Scientist: The target is an archaeal SAM-dependent methyltransferase.

Target sequence: MPDEIATLYRIGTVVSVEGDLSTIRVEPDYVDGLYRIDTADYLDILFWIPLDRGVLRVHPHGDPERKLRGVFSTRSPVRPNPIGLTRVKLVSHDGATIVVRGLDALIDTAVVDIKIGEGPTHGN

Starting nanobody, numbered sequentially: EVQLVESGGGLVQPGGSLRLSCAASGSLDIVITLAWYRQAPGKGRELVAGIKGDGSISYADSVKGRFTISRDNAKNTLYLQMNSLRPEDTAVYYCAFQLFDLEEERFKAYWGQGTLVTVSS

Here is the predicted structure of the unmutated complex.
Amino acid sequence: MPDEIATLYRIGTVVSVEGDLSTIRVEPDYVDGLYRIDTADYLDILFWIPLDRGVLRVHPHGDPERKLRGVFSTRSPVRPNPIGLTRVKLVSHDGATIVVRGLDALIDTAVVDIKIGEGPTHGN
Amino acid sequence: EVQLVESGGGLVQPGGSLRLSCAASGSLDIVITLAWYRQAPGKGRELVAGIKGDGSISYADSVKGRFTISRDNAKNTLYLQMNSLRPEDTAVYYCAFQLFDLEEERFKAYWGQGTLVTVSS
């Protein structure tokens, strides 16, 4: 039996996708968490994906010996806590809503956390 | 790279049925979500039905009991059976595949170009 340690909350939802832009609506109880979010250029979006949580090794294309990797050696959401993590560009913020670029998540995806990201890598 | 081709749209009378298909070409990696969306003129794109990687299925309230989503695992094809169609179901229907690419270590979302469904008397 897994050792359960905490409850995750849905803090937002992907409510629309237009091209490479996604709109996240933050739940009313958490909107104050967006205070000064517009000071960041980039965010890390952590989102929940309902997947089989018992899988510890993954491989593509039906070739079990090629590219078979333990899930902790990948960024795959196939893992005991299926959290996706994507660095996105913050495009705009208005009230409970942020618009981001580069989130490859579908409409109705549950967002469980938002953290400010480091800026883009500069060619220094 | 994955390309999605929808088919099966058309003009149908209210109460009629259509079956949409979405065929994926190319190699799929980890399947996260397979879904049908629709967009009516002047409106945003909305989820109609989805299948998650764990096999769970969801439907928009407006289509429950009338639409059935299914997949053919061997052919990488997603279906939407639409029964008891209503004028408000008129829209462009899009399939979407969300995958995780293990080589690039990132999510990828693919969209078809859409197939028009018109329900009118």

Colleague: Every structure and outcome here is computed rather than measured.

Scientist: The first trial changes lysine 52 to tyrosine and aspartate 54 to asparagine in CDR2, and glutamate 103 to arginine in CDR3. Does that mature affinity?

Colleague: Yes, predicted affinity improves, making this the working design. Tyr52 keeps lysine's contact with target Pro50. Asn54 still meets target Leu51 and, along with binder Gly53, gains backbone hydrogen bonding to Pro50. Residue 103 leaves target Lys67 and grazes His61. The closer backbone pairing may help, though no edit is isolated.

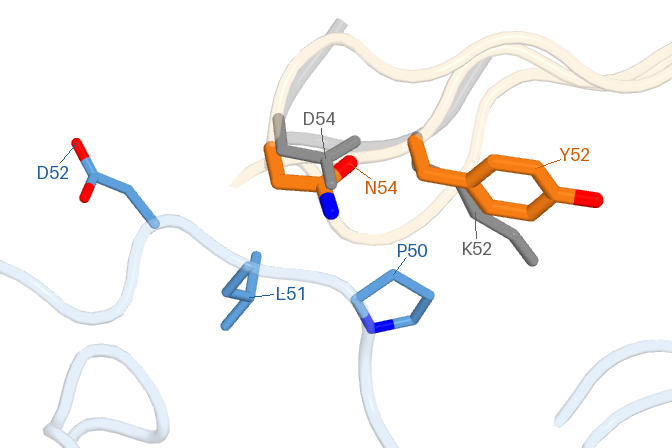
Aspartate 54 to asparagine and lysine 52 to tyrosine by target Pro50, Leu51 and Asp52, with old side chains gray, new ones orange and target residues blue. Throughout, dashed lines are the polar contacts of just the one model drawn; some don't hold up in repeat predictions, and the text doesn't count them.

Scientist: Is a variant with isoleucine 32 to serine in CDR1 and glutamate 105 to asparagine in CDR3 stronger or weaker?

Colleague: Stronger, the prediction says, and both edits carry forward. The smaller Ser32 gives up target Ile49 but keeps Leu51, while Asn105 stays against target Arg75. Binder Phe107 gains a hydrogen bond from its backbone to target Asp104, so CDR3 may settle better.

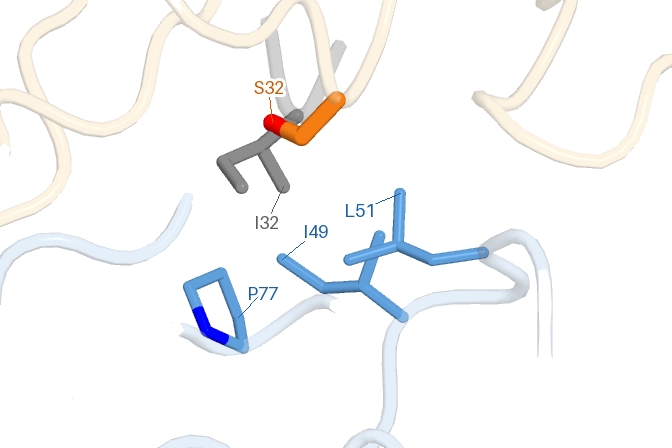
Isoleucine 32 to serine near target Ile49, Leu51 and Pro77.

Scientist: True or false: glycine 53 to leucine with serine 56 to threonine, both in CDR2, strengthens binding.

Colleague: False; predicted binding is far weaker, with no reliable placement on the target. Gly53 bonds to the backbone of target Pro50, which Ser56 only brushes. A side chain at 53 could crowd that pairing.

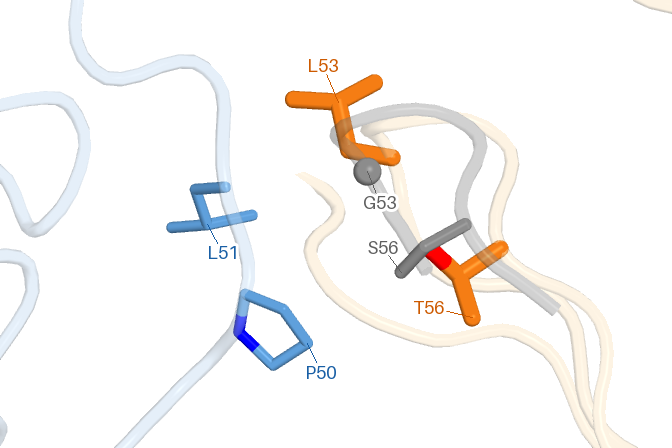
Glycine 53 to leucine and serine 56 to threonine near target Pro50 and Leu51.

Scientist: Would isoleucine 30 to tyrosine in CDR1 and leucine 102 to valine in CDR3 mature affinity?

Colleague: No, they erode predicted affinity. Residue 30 trades target Val78 for Gly62. The shorter Val102 keeps target His61 but loses Ser76, which binder Phe100 picks up. These exchanges don't clearly explain the decline.

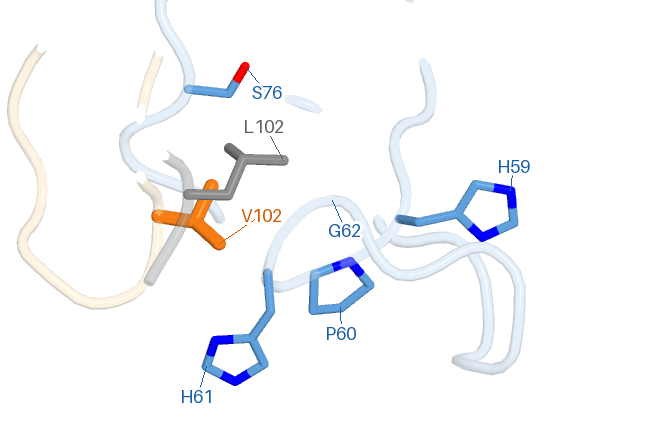
Leucine 102 to valine beside target His61 and Ser76.

Scientist: Leucine 34 to methionine in CDR1, with asparagine 54 back to aspartate: stronger or weaker?

Colleague: Much weaker, as modelled. Neither side chain at 34 steadily touches the target, and Asp54 keeps asparagine's contacts, though framework Arg45 loses target Ile107. Contacts explain little here. Aspartate's charge may be unwelcome near target Asp52, or methionine may disturb the nanobody's core.

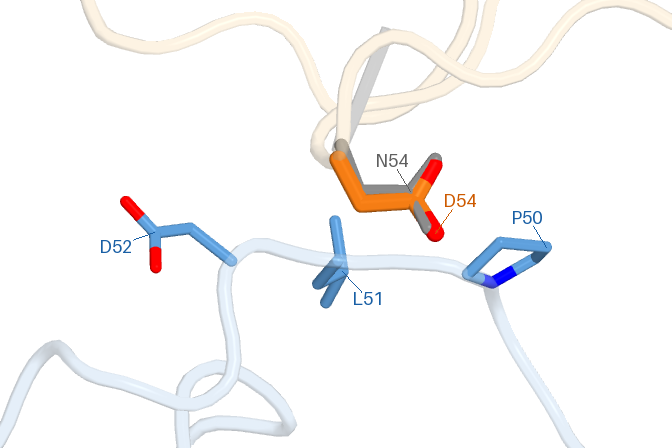
Asparagine 54 to aspartate near target Pro50, Leu51 and Asp52.

Scientist: True or false: glycine 53 to phenylalanine plus arginine 103 to isoleucine strengthens binding.

Colleague: False; the prediction is far worse and gives no trustworthy complex. Arg103 rests against target His61 in the working design, so its loss may matter. Still, this again suggests that bulk at 53 obstructs the backbone pairing with target Pro50.

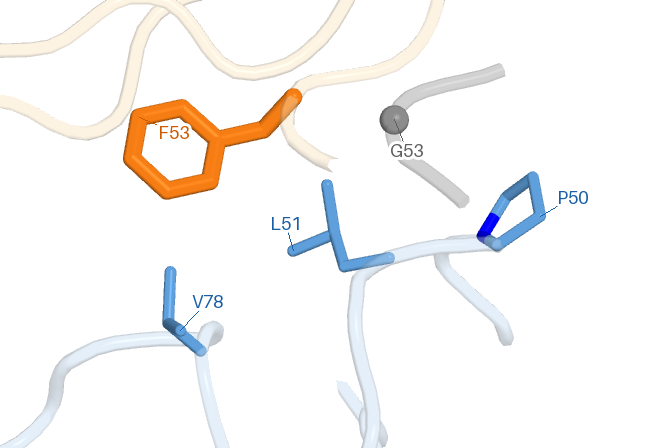
Glycine 53 to phenylalanine near target Pro50, Leu51 and Val78.

Scientist: Are isoleucine 30 to methionine and leucine 102 to aspartate affinity-maturing?

Colleague: Yes, by prediction, and this becomes the working design. Met30 leaves target Val78 and only skims Gly62. Where leucine simply lay against target His61 and Ser76, Asp102 hydrogen-bonds to His61's backbone and side chain. A polar partner plausibly suits that histidine better, although the edits share the credit.

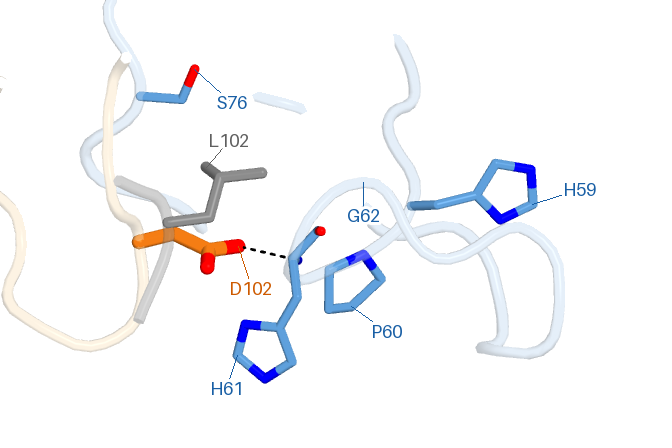
Leucine 102 to aspartate beside target Pro60, His61 and Gly62.

Scientist: Take methionine 30 to isoleucine, serine 32 to valine and, in CDR3, phenylalanine 100 to tyrosine. Stronger or weaker?

Colleague: Neither; predicted binding is about equal, so the working design stays. Ile30 makes only glancing contacts, and Val32 sits more firmly than serine against target Ile49 and Leu51. Tyr100 preserves the ring's contact with target Arg75, Ser76 and Pro77, adding a hydrogen bond to Arg75's backbone. Extra contacts bring no evident net gain.

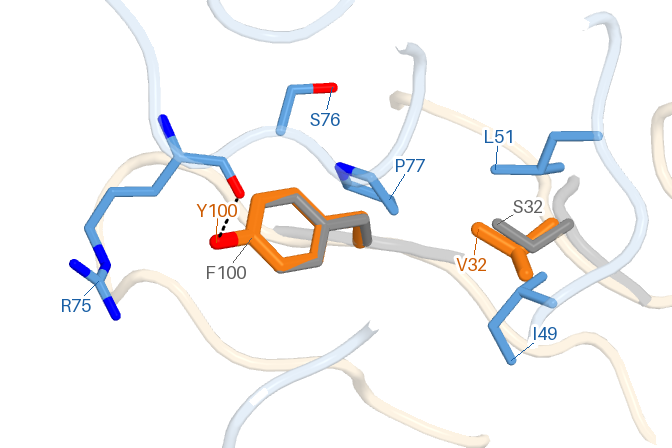
Phenylalanine 100 to tyrosine and serine 32 to valine near target Ile49, Leu51 and Arg75 to Pro77.

Scientist: True or false: tyrosine 52 to valine with phenylalanine 100 to histidine strengthens binding.

Colleague: False; computed binding drops sharply, and the docking becomes uncertain. Tyr52 covers target Pro50, while Phe100 lies against target Pro77 and its neighbours. Aromatic faces suit proline rings, and short valine or the more polar histidine may be a poor substitute.

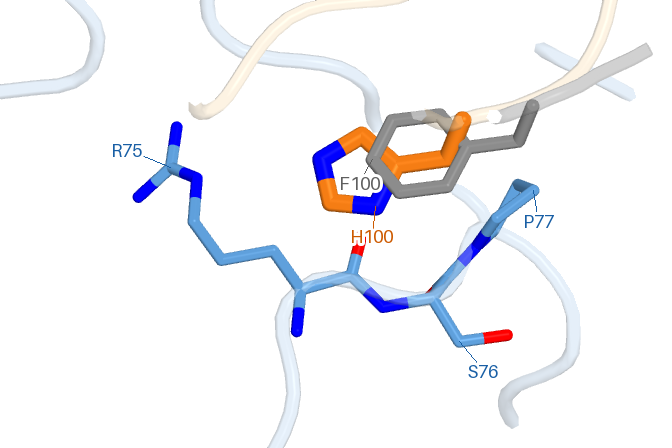
Phenylalanine 100 to histidine by target Arg75, Ser76 and Pro77.

Scientist: Would serine 32 to leucine, phenylalanine 100 to proline and aspartate 102 to histidine mature affinity?

Colleague: No, predicted affinity erodes badly. Leu32 meets target Leu51, but Pro100 abandons the target's Arg75 to Pro77 stretch for Gly62. His102 loses aspartate's hydrogen bonds to target His61. Binder Asn105 bonds there instead, apparently too little to compensate.

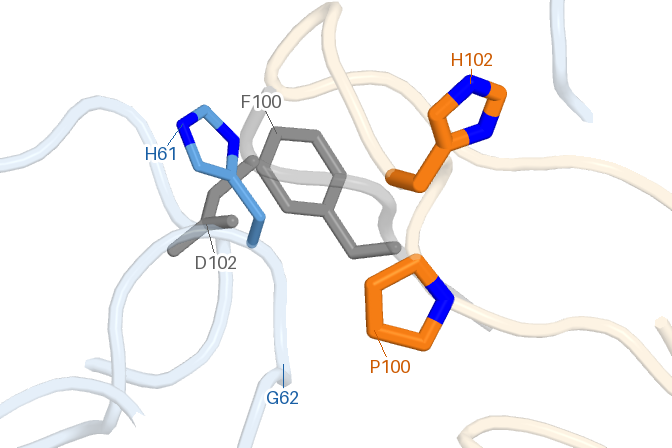
Aspartate 102 to histidine and phenylalanine 100 to proline near target His61 and Gly62, with the old binder overlaid on the new pose.

Scientist: Is the variant with serine 32 to asparagine and, in CDR3, arginine 106 to glutamate stronger or weaker?

Colleague: Weaker, the prediction suggests. Asn32 sits closer against target Ile49 and Leu51, but Glu106 loses arginine's hydrogen bond to the backbone of target Gly102 and its contact with Asp104. Binder Phe107's bond to Asp104 also goes. A negative charge probably suits this acidic spot poorly.

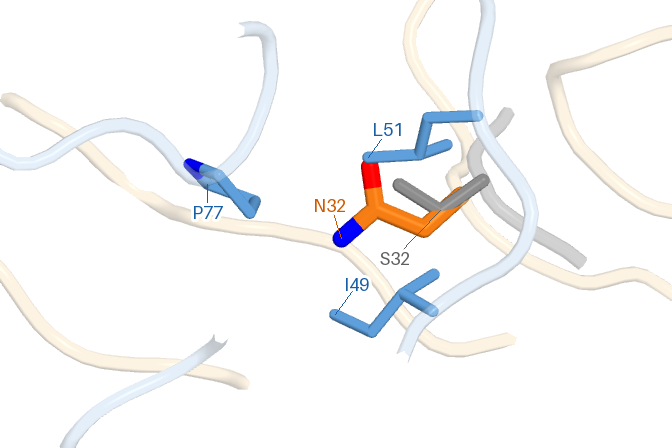
Serine 32 to asparagine near target Ile49, Leu51 and Pro77.

Scientist: True or false: glutamine 98 to glycine, aspartate 102 to serine and arginine 106 to lysine, all in CDR3, strengthen binding.

Colleague: False; modelled binding is much weaker. Ser102 still hydrogen-bonds to target His61. Gly98, however, loses glutamine's bond to the backbone of target Asp104 and most contact with Leu106. Lys106 finds no stable partner, and binder Phe107 again loses its bond. Positive charge alone seems unable to preserve arginine's contacts.

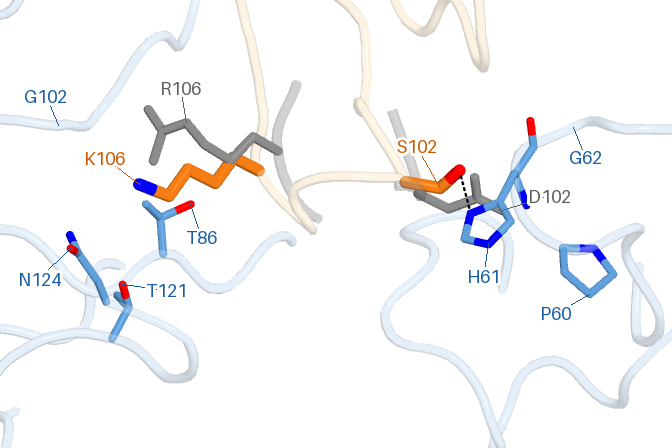
Aspartate 102 to serine and arginine 106 to lysine near target His61, Thr86 and Gly102.

Scientist: Do phenylalanine 100 to leucine and asparagine 105 to tyrosine mature affinity?

Colleague: No, predicted affinity falls steeply. Leu100 keeps target Pro77 but loses Arg75 and Ser76. Tyr105 adds target His61 to its Arg75 contact, while binder Phe107 lies less closely against target Asp104. Leucine is hydrophobic too, so the ring's broad, flat shape may be what counts.

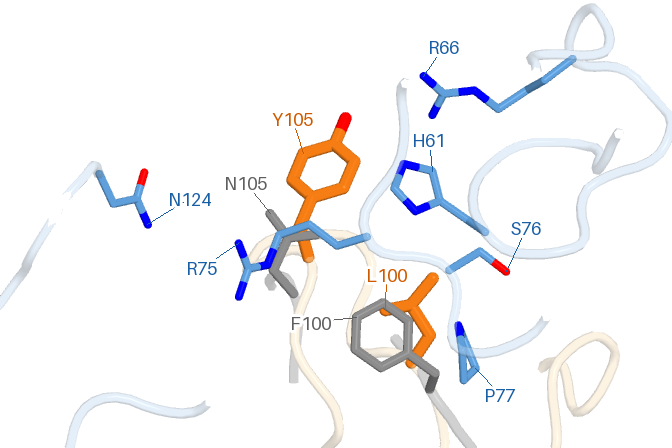
Phenylalanine 100 to leucine and asparagine 105 to tyrosine near target His61 and Arg75 to Pro77.

Scientist: Methionine 30 to threonine with glutamine 98 to isoleucine: stronger or weaker?

Colleague: Far weaker, as computed, with no dependable binding arrangement. Met30 hardly reaches the target, so suspicion falls on 98, where isoleucine's side chain cannot reproduce glutamine's hydrogen bond to target Asp104.

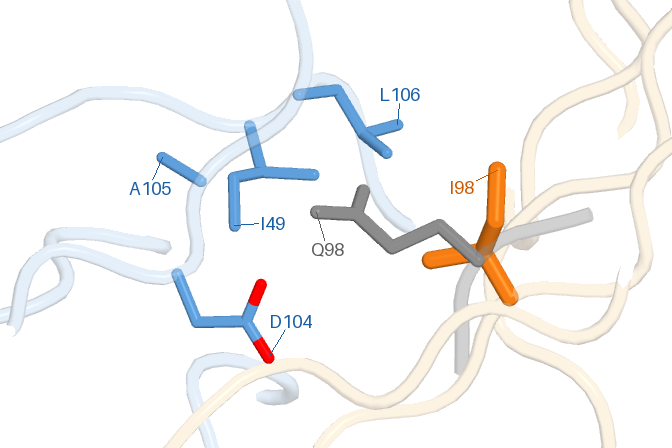
Glutamine 98 to isoleucine near target Asp104, Ala105 and Leu106.

Scientist: True or false: serine 32 to isoleucine, asparagine 54 to aspartate and asparagine 105 to glutamate strengthen binding.

Colleague: False; these reversions greatly weaken predicted binding. Ile32 meets target Ile49, Leu51 and Pro77, Asp54 keeps its contacts, and Glu105 forms a salt bridge with target Arg75. Yet binder Arg106 loses contact with target Asp104, and Phe107 loses its bond there. Those losses, or the added negative charge, may outweigh the gains.

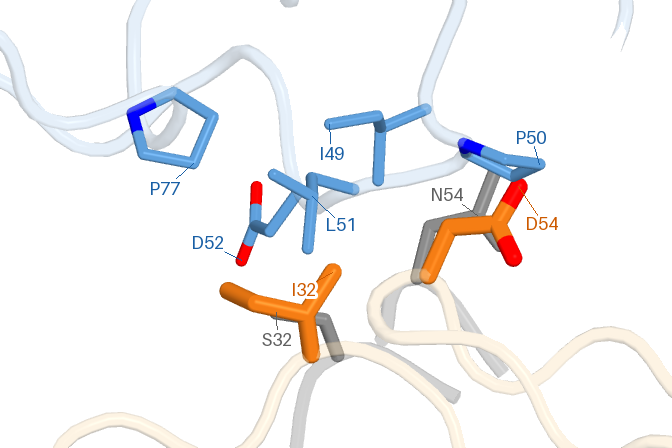
Asparagine 54 to aspartate and serine 32 to isoleucine near target Ile49 to Asp52 and Pro77.

Scientist: Would tyrosine 52 to leucine, arginine 103 to tyrosine and arginine 106 to alanine mature affinity?

Colleague: No, the prediction is far worse, leaving the nanobody's position unresolved. The edits replace the side chains meeting target Pro50, His61, and Gly102 with Asp104, respectively, so the cause can't be singled out.

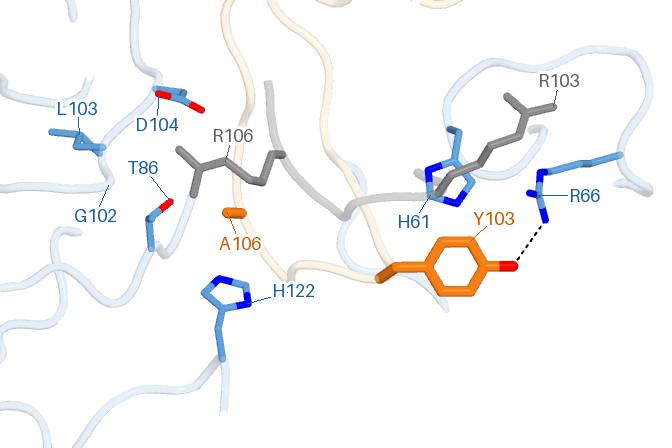
Arginine 106 to alanine and arginine 103 to tyrosine near target His61, Gly102 and Asp104.

Scientist: Which design comes out best overall?

Colleague: The working design from the seventh trial, carrying Met30, Ser32, Tyr52, Asn54, Asp102, Arg103 and Asn105. Its predicted binding is far better than the start's, and its interface is modelled with confidence.

Final sequence: EVQLVESGGGLVQPGGSLRLSCAASGSLDMVSTLAWYRQAPGKGRELVAGIYGNGSISYADSVKGRFTISRDNAKNTLYLQMNSLRPEDTAVYYCAFQLFDDRENRFKAYWGQGTLVTVSS

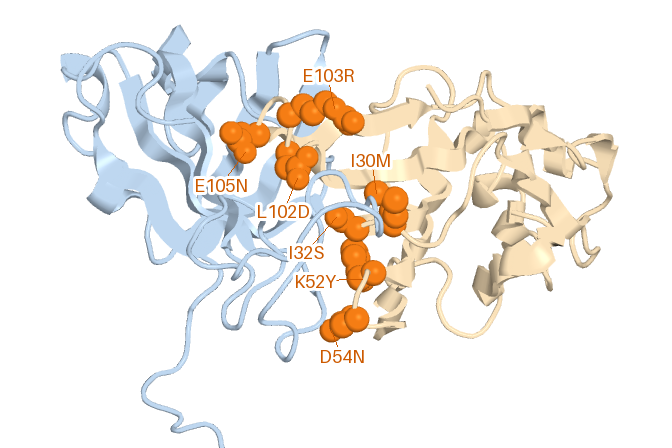
The final complex, with the target pale blue, the binder pale orange and side chains that differ from the start as orange spheres.

Scientist: What does this target want from a binder?

Colleague: Edits always come in groups, so individual roles are inferred. In CDR2, the predictions favor aromatic Tyr52, tiny Gly53 and neutral Asn54 against target Pro50 and Leu51. In CDR3, they favor phenylalanine or tyrosine at 100 over target Arg75 to Pro77, and hydrogen-bonding Asp102 with Arg103 at target His61. Gln98, Arg106 and Phe107 supply hydrogen bonds around target Gly102 and Asp104. Unedited Thr33, Tyr37, Arg45 and Leu47 complete the interface along target Leu106 to Asp108.

The predictions favor avoiding bulk at 53, acidic residues at 54, 105 and 106, loss of the large aromatic rings at 52 and 100, and new contacts that come at the expense of the hydrogen bonds around target Asp104.